A helical minibinder against a bacterial nucleotidyltransferase domain protein

The surface this binder covers, on a nucleotidyltransferase domain-containing protein from bacteria, is built from two helical stretches and two loops. It offers charged side chains, exposed backbone and a few nonpolar groups.

The target sequence: MESENKNLLKLKELVTGFLKDEKVTILVFGSRARKENLPFSDVDIGIMPHNGFSDIKLALLREKIEDSSIPYKVDIVNLAEVSQGFRKEVLKDAVIWKD

The starting binder, 90 residues long: SIEYRRALRLLRDLIEVIAEKAGEEAKEAVEEAAEALFEGFDLLEEGDYEKLKEIAEKLAEFLMEEAPEYVKKSPEFRRIYKAIKEELSR

Co-folded model of the target and the binder:
Amino acid sequence: MESENKNLLKLKELVTGFLKDEKVTILVFGSRARKENLPFSDVDIGIMPHNGFSDIKLALLREKIEDSSIPYKVDIVNLAEVSQGFRKEVLKDAVIWKD
Amino acid sequence: SIEYRRALRLLRDLIEVIAEKAGEEAKEAVEEAAEALFEGFDLLEEGDYEKLKEIAEKLAEFLMEEAPEYVKKSPEFRRIYKAIKEELSR
């Protein structure tokens, strides 16, 4: 349990640090946002760009996570590129990491 | 040489197979395995590969011992377990 909290914080710091100069909202959704997750459950991260967001930067973020010691499988979604219905559902229960 | 990050990710995949197929039946084993997995990733970050190998081997054995027989007979479990053993024996 304590290791789980530490690892989620490491992921948060990695993601928010990598995107620190980007005008984006970063959020967590899915089972972790609803507190229905298992300790090793995937982490679903949503990025909502304020003014546009580089596909290359997103790919580099995924690579940085892949090369890290983060224990989770991490799914990252650009919320500007999903359906309006999906975006609305994500935003109902999302936990904000950076706004 | 052993690719420890790959071995740990295969172990994570194996735990996921057990959790998906066994549900509540394996809940305690899955939680204990998750704790060991997290310790493995801490050791990876620290570069303590001797302890990491020991933990990865013990975790693989634990999962083989604790997984229900019907889970162990599945192709997914067998494939992943074989890959773990091959990686740890390099």

The target's helices supply Ser3, Glu4, Lys6, Asn7, Lys10, Glu66 and Asp67. One loop carries Pro39 and Phe40, and the other runs from Ser68 to Lys73. The binder meets them with its first two helices. All structures and binding effects here, however plausible, are computed rather than measured. Each variant adds one mutation to the reference, the best design so far, which at first is the starting binder.

The predicted effect of L44R on target engagement is a large reduction relative to the reference. The binder's Leu44, on helix 2, rests against target Ser69, and with arginine there the complex has no reliable pose. A long, positive side chain may fit poorly in a spot near the target's lysines.

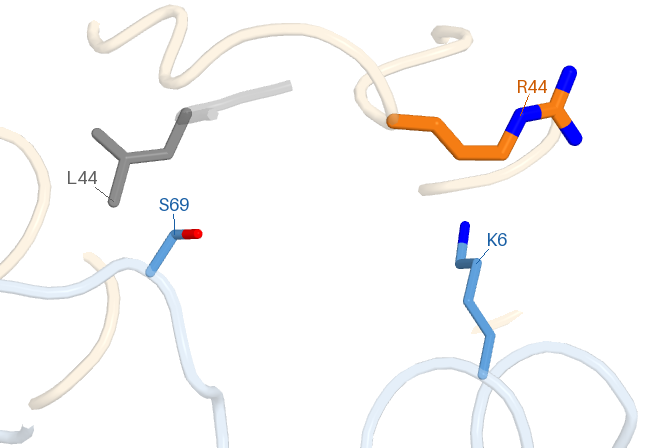
L44R overlaid on the earlier design's pose near target Lys6 and Ser69, with the old side chain gray, the new one orange and target residues blue. Throughout, dashed lines are the polar contacts of just the one model drawn; the text follows the consensus of the predictions, so the two can differ.

With F38I, the modelled association seems to deteriorate. The binder's Phe38, on helix 2, lies against target Ser3, Glu4, Pro39, Phe40 and Pro71. Isoleucine only grazes Ser3 and Asn7, and the salt bridge from binder Asp42 to target Lys10 is lost. A short, branched side chain probably cannot span what the flat ring covers.

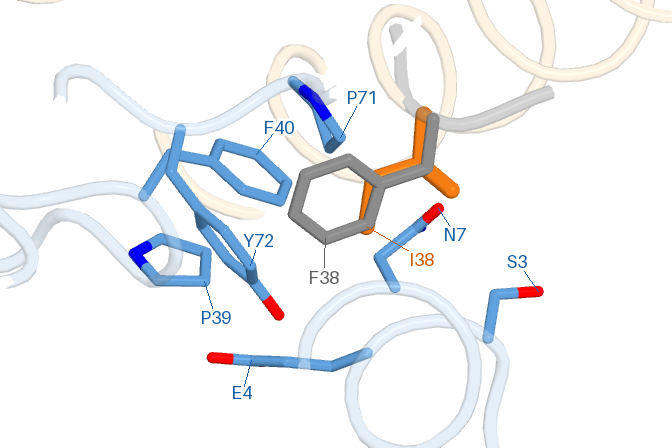
F38I among target Ser3, Glu4, Asn7, Pro39, Phe40 and Pro71.

The binder with V30I is predicted to match the reference. Either side chain at this helix 2 position touches target Phe40, so the extra carbon appears to add little. Valine stays.

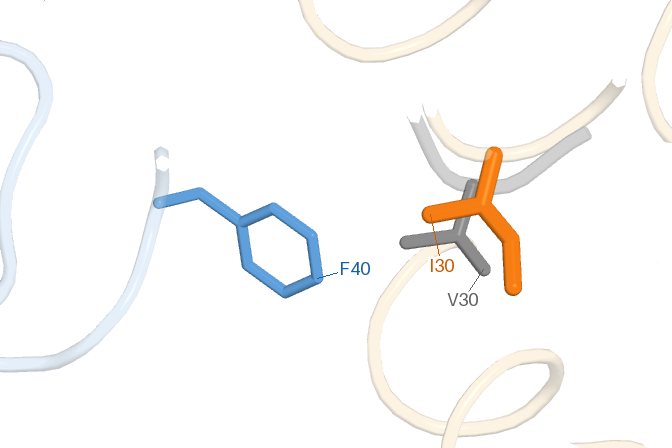
V30I beside target Phe40.

For R12K, the prediction is a steep regression from the reference. The binder's Arg12, on helix 1, hydrogen bonds to the backbone of target Pro71 and Tyr72 and leans on Lys73. Lysine gives these up and lies against target Phe40. Positive charge alone is evidently not enough, perhaps because lysine lacks arginine's flat array of hydrogen bond donors.

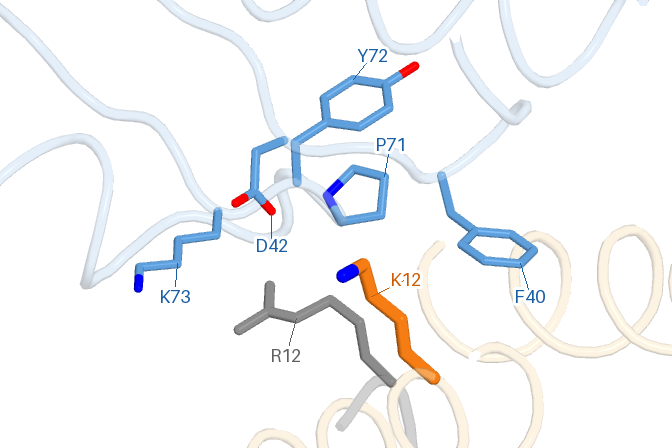
R12K with target Phe40, Pro71, Tyr72 and Lys73.

F38H is expected to weaken the complex greatly. Of the phenylalanine's target partners, histidine keeps only Ser3 and Phe40, and binder Asp42 again loses target Lys10. A smaller, polar ring is probably a poor match for a patch lined partly by prolines.

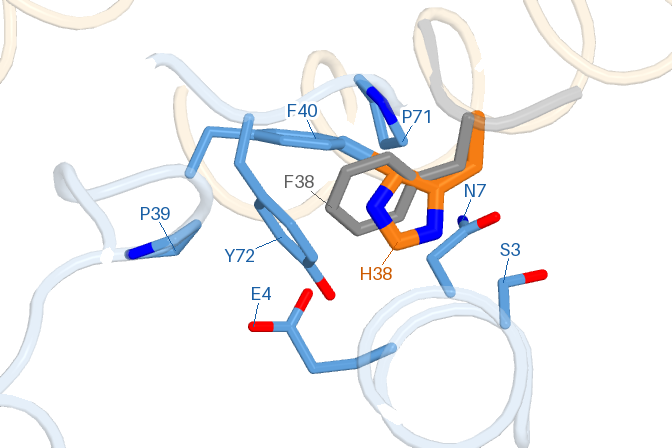
F38H among target Ser3, Glu4, Pro39, Phe40 and Pro71.

The F41W binder is a comparable hit to the reference in the prediction. Like the phenylalanine it replaces on helix 2, tryptophan covers target Ser69, Ile70 and Pro71, although the bridge from binder Asp42 to target Lys10 drops out. There seems to be room for a larger ring but no net reward, and Phe41 is kept.

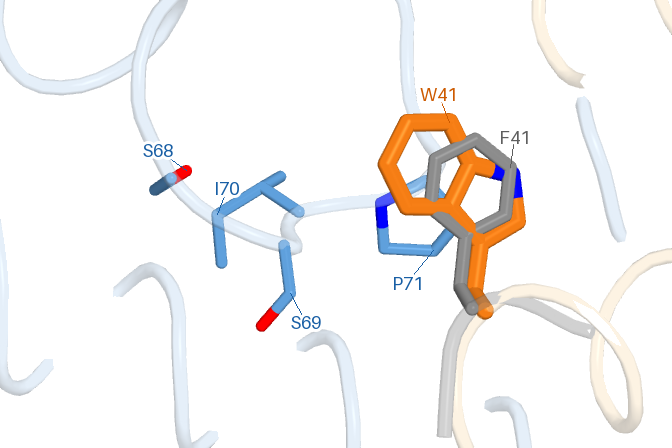
F41W against target Ser69, Ile70 and Pro71.

Under E16D, computed engagement is comparable to that of the reference. The binder's Glu16, on helix 1, touches target Phe40 and sits near the like charge of the target's own Asp42. The shorter aspartate merely brushes target Phe40 and Lys73. Lost packing and eased repulsion may cancel, or both may be minor. Glutamate remains.

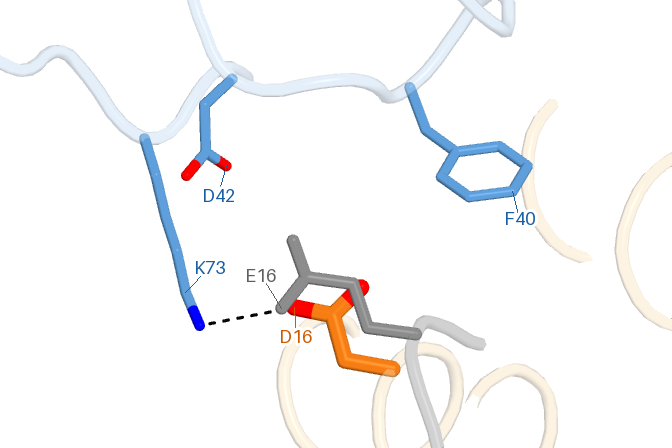
E16D near target Phe40, Asp42 and Lys73.

With R12H, the predicted association seems to hold. Histidine trades arginine's bonds to target Pro71 and Tyr72 for one to the backbone of Phe40, and packs against Phe40 and Lys73. Elsewhere, binder Arg9 bonds to the backbone of target Ile70, binder Glu16 pairs with target Lys73, and binder Ala19 reaches target Phe40, while binder Asp42 loses target Lys10.

These new contacts plausibly compensate. Arginine and histidine both bond to target backbone and lysine does not, which may be the distinction that matters. The reference keeps Arg12.

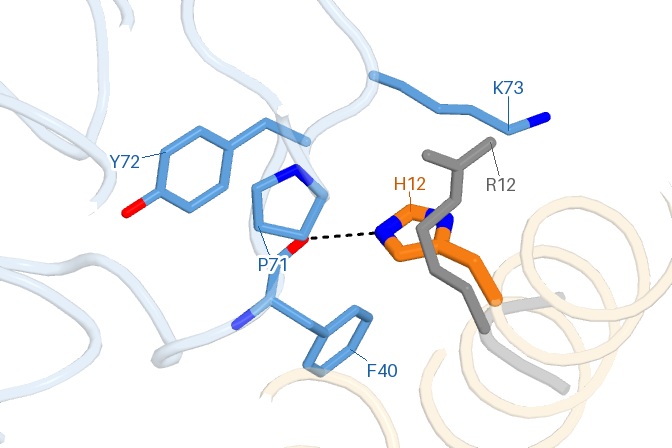
R12H with target Phe40, Pro71, Tyr72 and Lys73.

The binder with F38W is predicted to underperform the reference. Tryptophan still reaches target Ser3, Glu4, Pro39 and Pro71, but loses Phe40. Unlike position 41, this site seems sensitive to the size and shape of the ring.

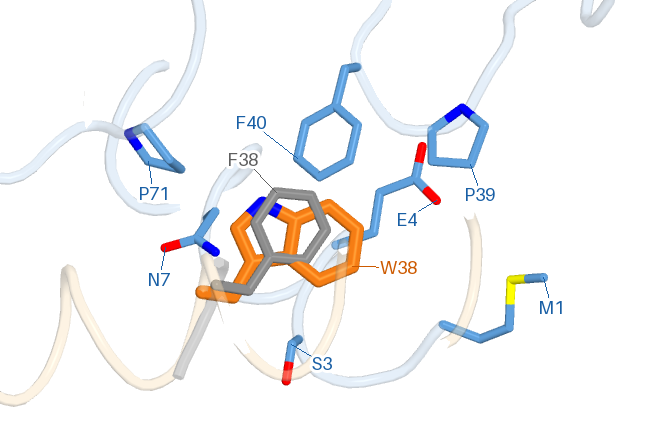
F38W among target Ser3, Glu4, Pro39, Phe40 and Pro71.

D42Q comes out as a predicted regression from the reference. The binder's Asp42, on helix 2, forms salt bridges with target Lys6 and Lys10, which neutral glutamine hardly reaches. The Lys10 bridge also vanishes in variants that hold level, so the cost more likely comes from losing the Lys6 bridge or the negative charge altogether.

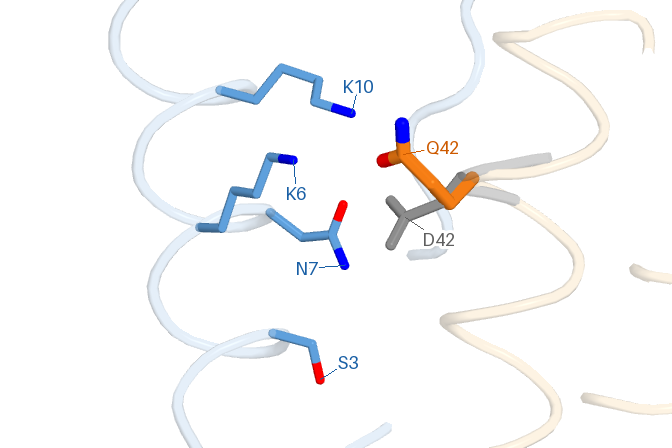
D42Q facing target Lys6 and Lys10.

I15R is expected to strengthen the complex. The binder's Ile15, on helix 1, packs against target Phe40. Arginine keeps that contact and adds a hydrogen bond to the backbone of target Pro39, a combination suited to its long aliphatic stem and polar tip.

The neighbours shift too. Binder Leu37 takes over from Val30 against target Phe40, binder Phe38 exchanges target Pro39 for Asn7, and binder Asp42 lets go of target Lys10. The gain may come from this resettling as much as from the new bond. The I15R variant becomes the reference.

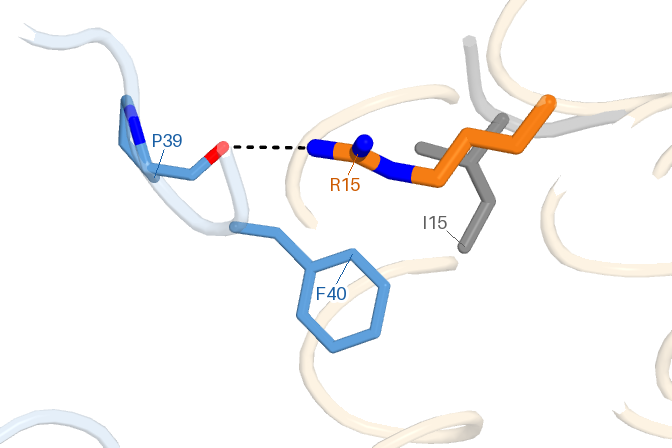
I15R beside target Pro39 and Phe40.

Adding A7L gives a weaker predicted hit than the reference. Neither alanine nor leucine at this helix 1 position has lasting contact with the target, so the contacts do not explain the loss.

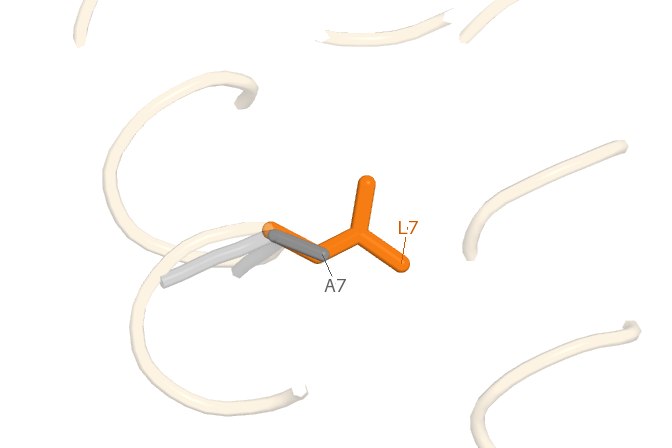
A7L, with no target residue close enough to draw.

The effect of F38M is reduced engagement in the model. In the present reference, binder Phe38 touches target Ser3, Glu4, Asn7, Phe40, Pro71 and Tyr72, and methionine retains only Ser3, Phe40 and Pro71. Taken with isoleucine, histidine and tryptophan, this suggests that the site selects for phenylalanine's shape as well as its nonpolar character.

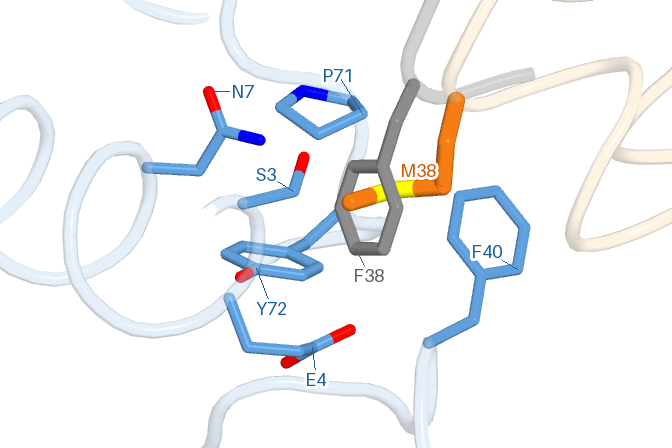
F38M among target Ser3, Glu4, Asn7, Phe40, Pro71 and Tyr72.

With E45I, the predicted association deteriorates sharply. The binder's Glu45, on helix 2, forms a salt bridge with target Lys10 and rests on Ser69. Isoleucine cannot pair with a lysine, and no dependable pose emerges, so any account of its contacts would be a guess.

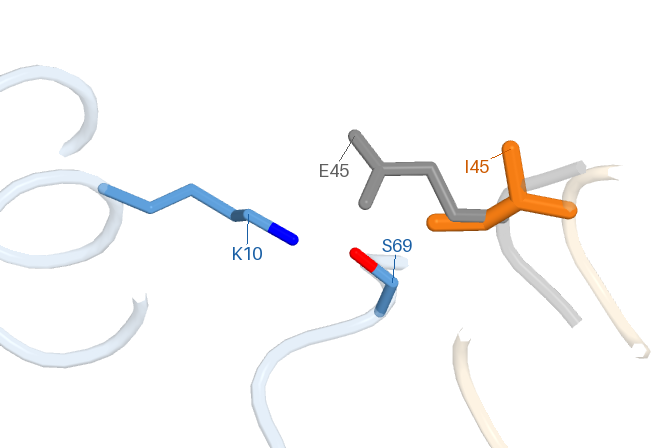
E45I with target Lys10 and Ser69.

The binder with R9N is computed to match the reference. The binder's Arg9, on helix 1, makes a salt bridge and a backbone hydrogen bond with target Glu66. Asparagine makes no persistent contact, and binder Phe41 slips off target Ser69 and Ile70. An attractive-looking ion pair can thus be dispensable, possibly because water competes for it. Arg9 stays.

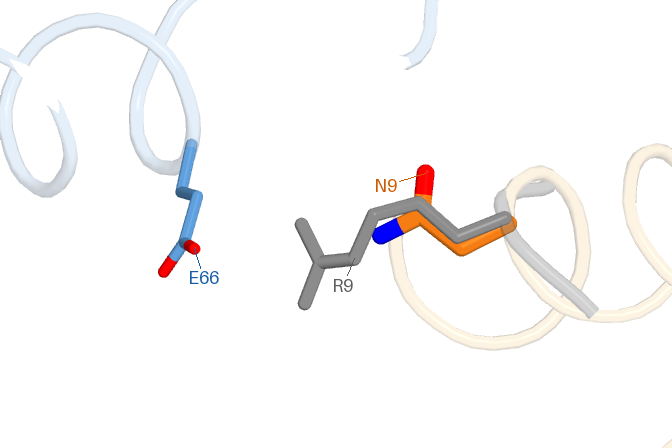
R9N near target Glu66.

For I55A, the prediction is an improvement on the reference. This position is on the binder's helix 3, and neither residue steadily touches the target. The contacts offer no explanation, though a change in how the binder's helices pack is conceivable. The new reference carries both I15R and I55A.

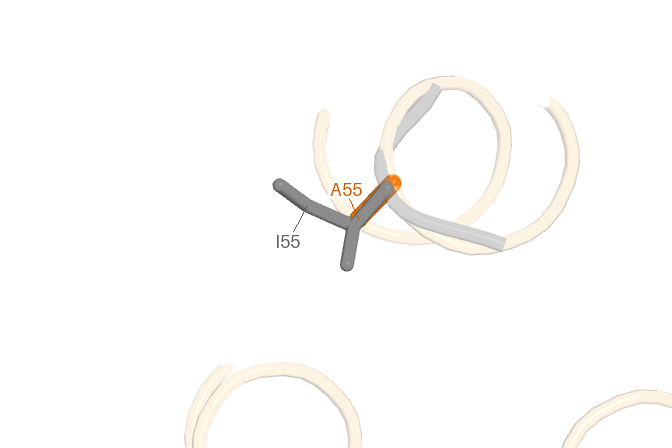
I55A, with no target residue within drawing range.

E45D is expected to weaken the complex severely. Aspartate keeps the salt bridge to target Lys10 and the packing on Ser69, and even adds a hydrogen bond to that serine. However, binder Arg12 loses target Lys73, and binder Phe38 loses target Ser3 and Glu4. Satisfying the lysine with a shorter side chain may pull the binder out of position. With the isoleucine result, this suggests that both length and charge matter.

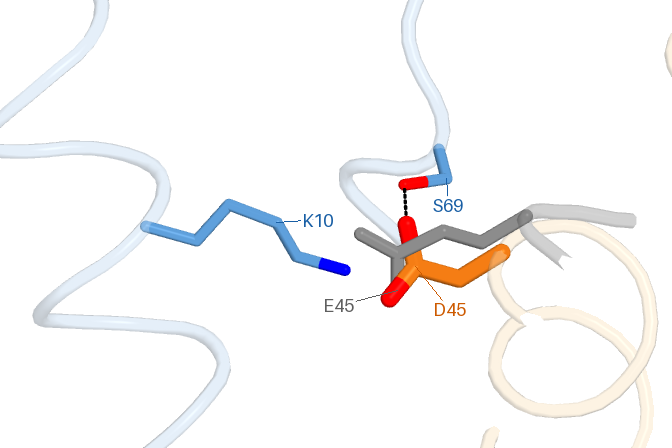
E45D with target Lys10 and Ser69.

The R5K binder is a weaker hit than the reference by prediction. The binder's Arg5, on helix 1, hydrogen bonds to the backbone of target Asp67 and Ser68 and packs against Asp67. Lysine keeps only the bond to Asp67, presumably because its single amino group cannot bridge neighbouring carbonyls as readily.

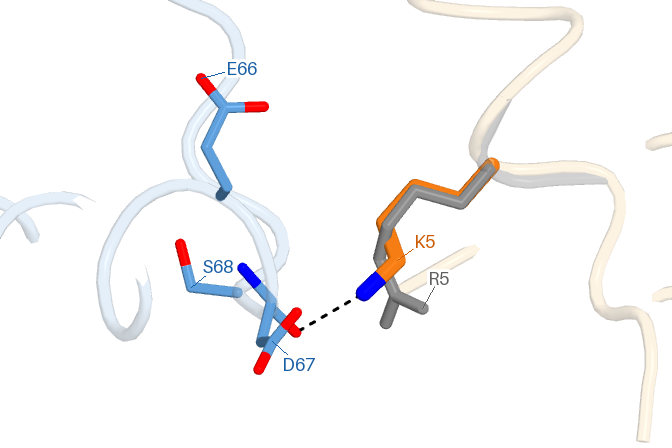
R5K beside target Glu66, Asp67 and Ser68.

With R15S, computed engagement falls below that of the reference. Here binder Arg15 shows only packing against target Phe40, without its earlier bond to Pro39, and serine touches Phe40 too. The differences lie elsewhere. Binder Val30 regains target Phe40 and binder Ala34 and Phe38 meet target Pro39, but Phe38 loses target Asn7 and Phe40, and binder Arg12 loses its bond to target Tyr72.

Isoleucine and serine both go with binder Val30 touching the target and Phe38 missing target Asn7. Arginine may therefore help mainly through how it seats the binder.

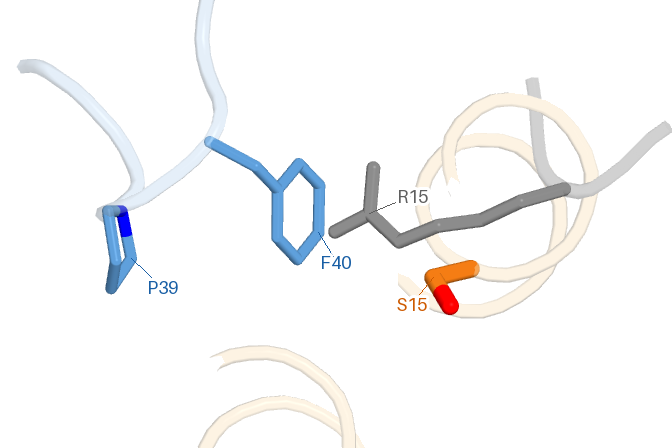
R15S beside target Pro39 and Phe40.

The best design overall is the starting binder with I15R and I55A. It is predicted to bind far better than the start, with a confidently modelled interface.

Its sequence: SIEYRRALRLLRDLREVIAEKAGEEAKEAVEEAAEALFEGFDLLEEGDYEKLKEAAEKLAEFLMEEAPEYVKKSPEFRRIYKAIKEELSR

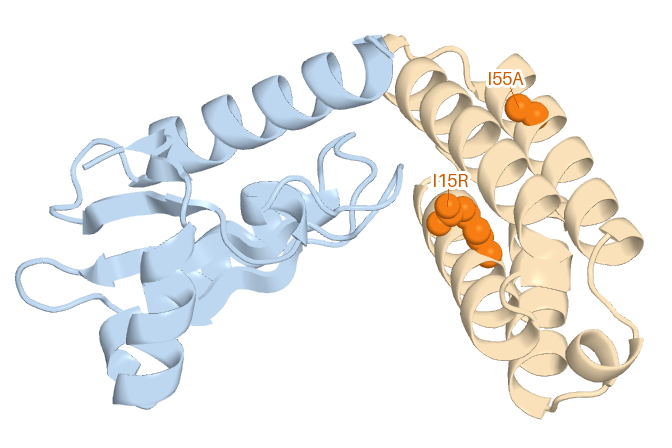
The whole final complex, with the target pale blue, the binder pale orange and the side chains that differ from the start as orange spheres.

On helix 2 of the binder, the predictions favor phenylalanine at 38, spanning the target's first helix and both loops. They favor leucine at 44 against target Ser69, and accept either phenylalanine or tryptophan at 41 over target Ser69 to Pro71. The target's lysines call for acids, with aspartate at binder position 42 facing Lys6 and full-length glutamate at 45 facing Lys10.

On helix 1, they favor side chains that bond to exposed target backbone, with arginine at 5 and arginine or histidine at 12. Arginine is preferred at 15, against target Phe40. Binder positions 9, 16 and 30 tolerate the substitutions tried, while away from the interface alanine is favored at 7 and 55 for reasons the contacts do not reveal.

The changes to avoid, on these predictions, are lysine at 5 or 12, serine at 15, any of the tested replacements for Phe38, arginine at 44, loss of the acid at 42 or 45, and shortening of Glu45. Reach and shape appear to count here as much as charge.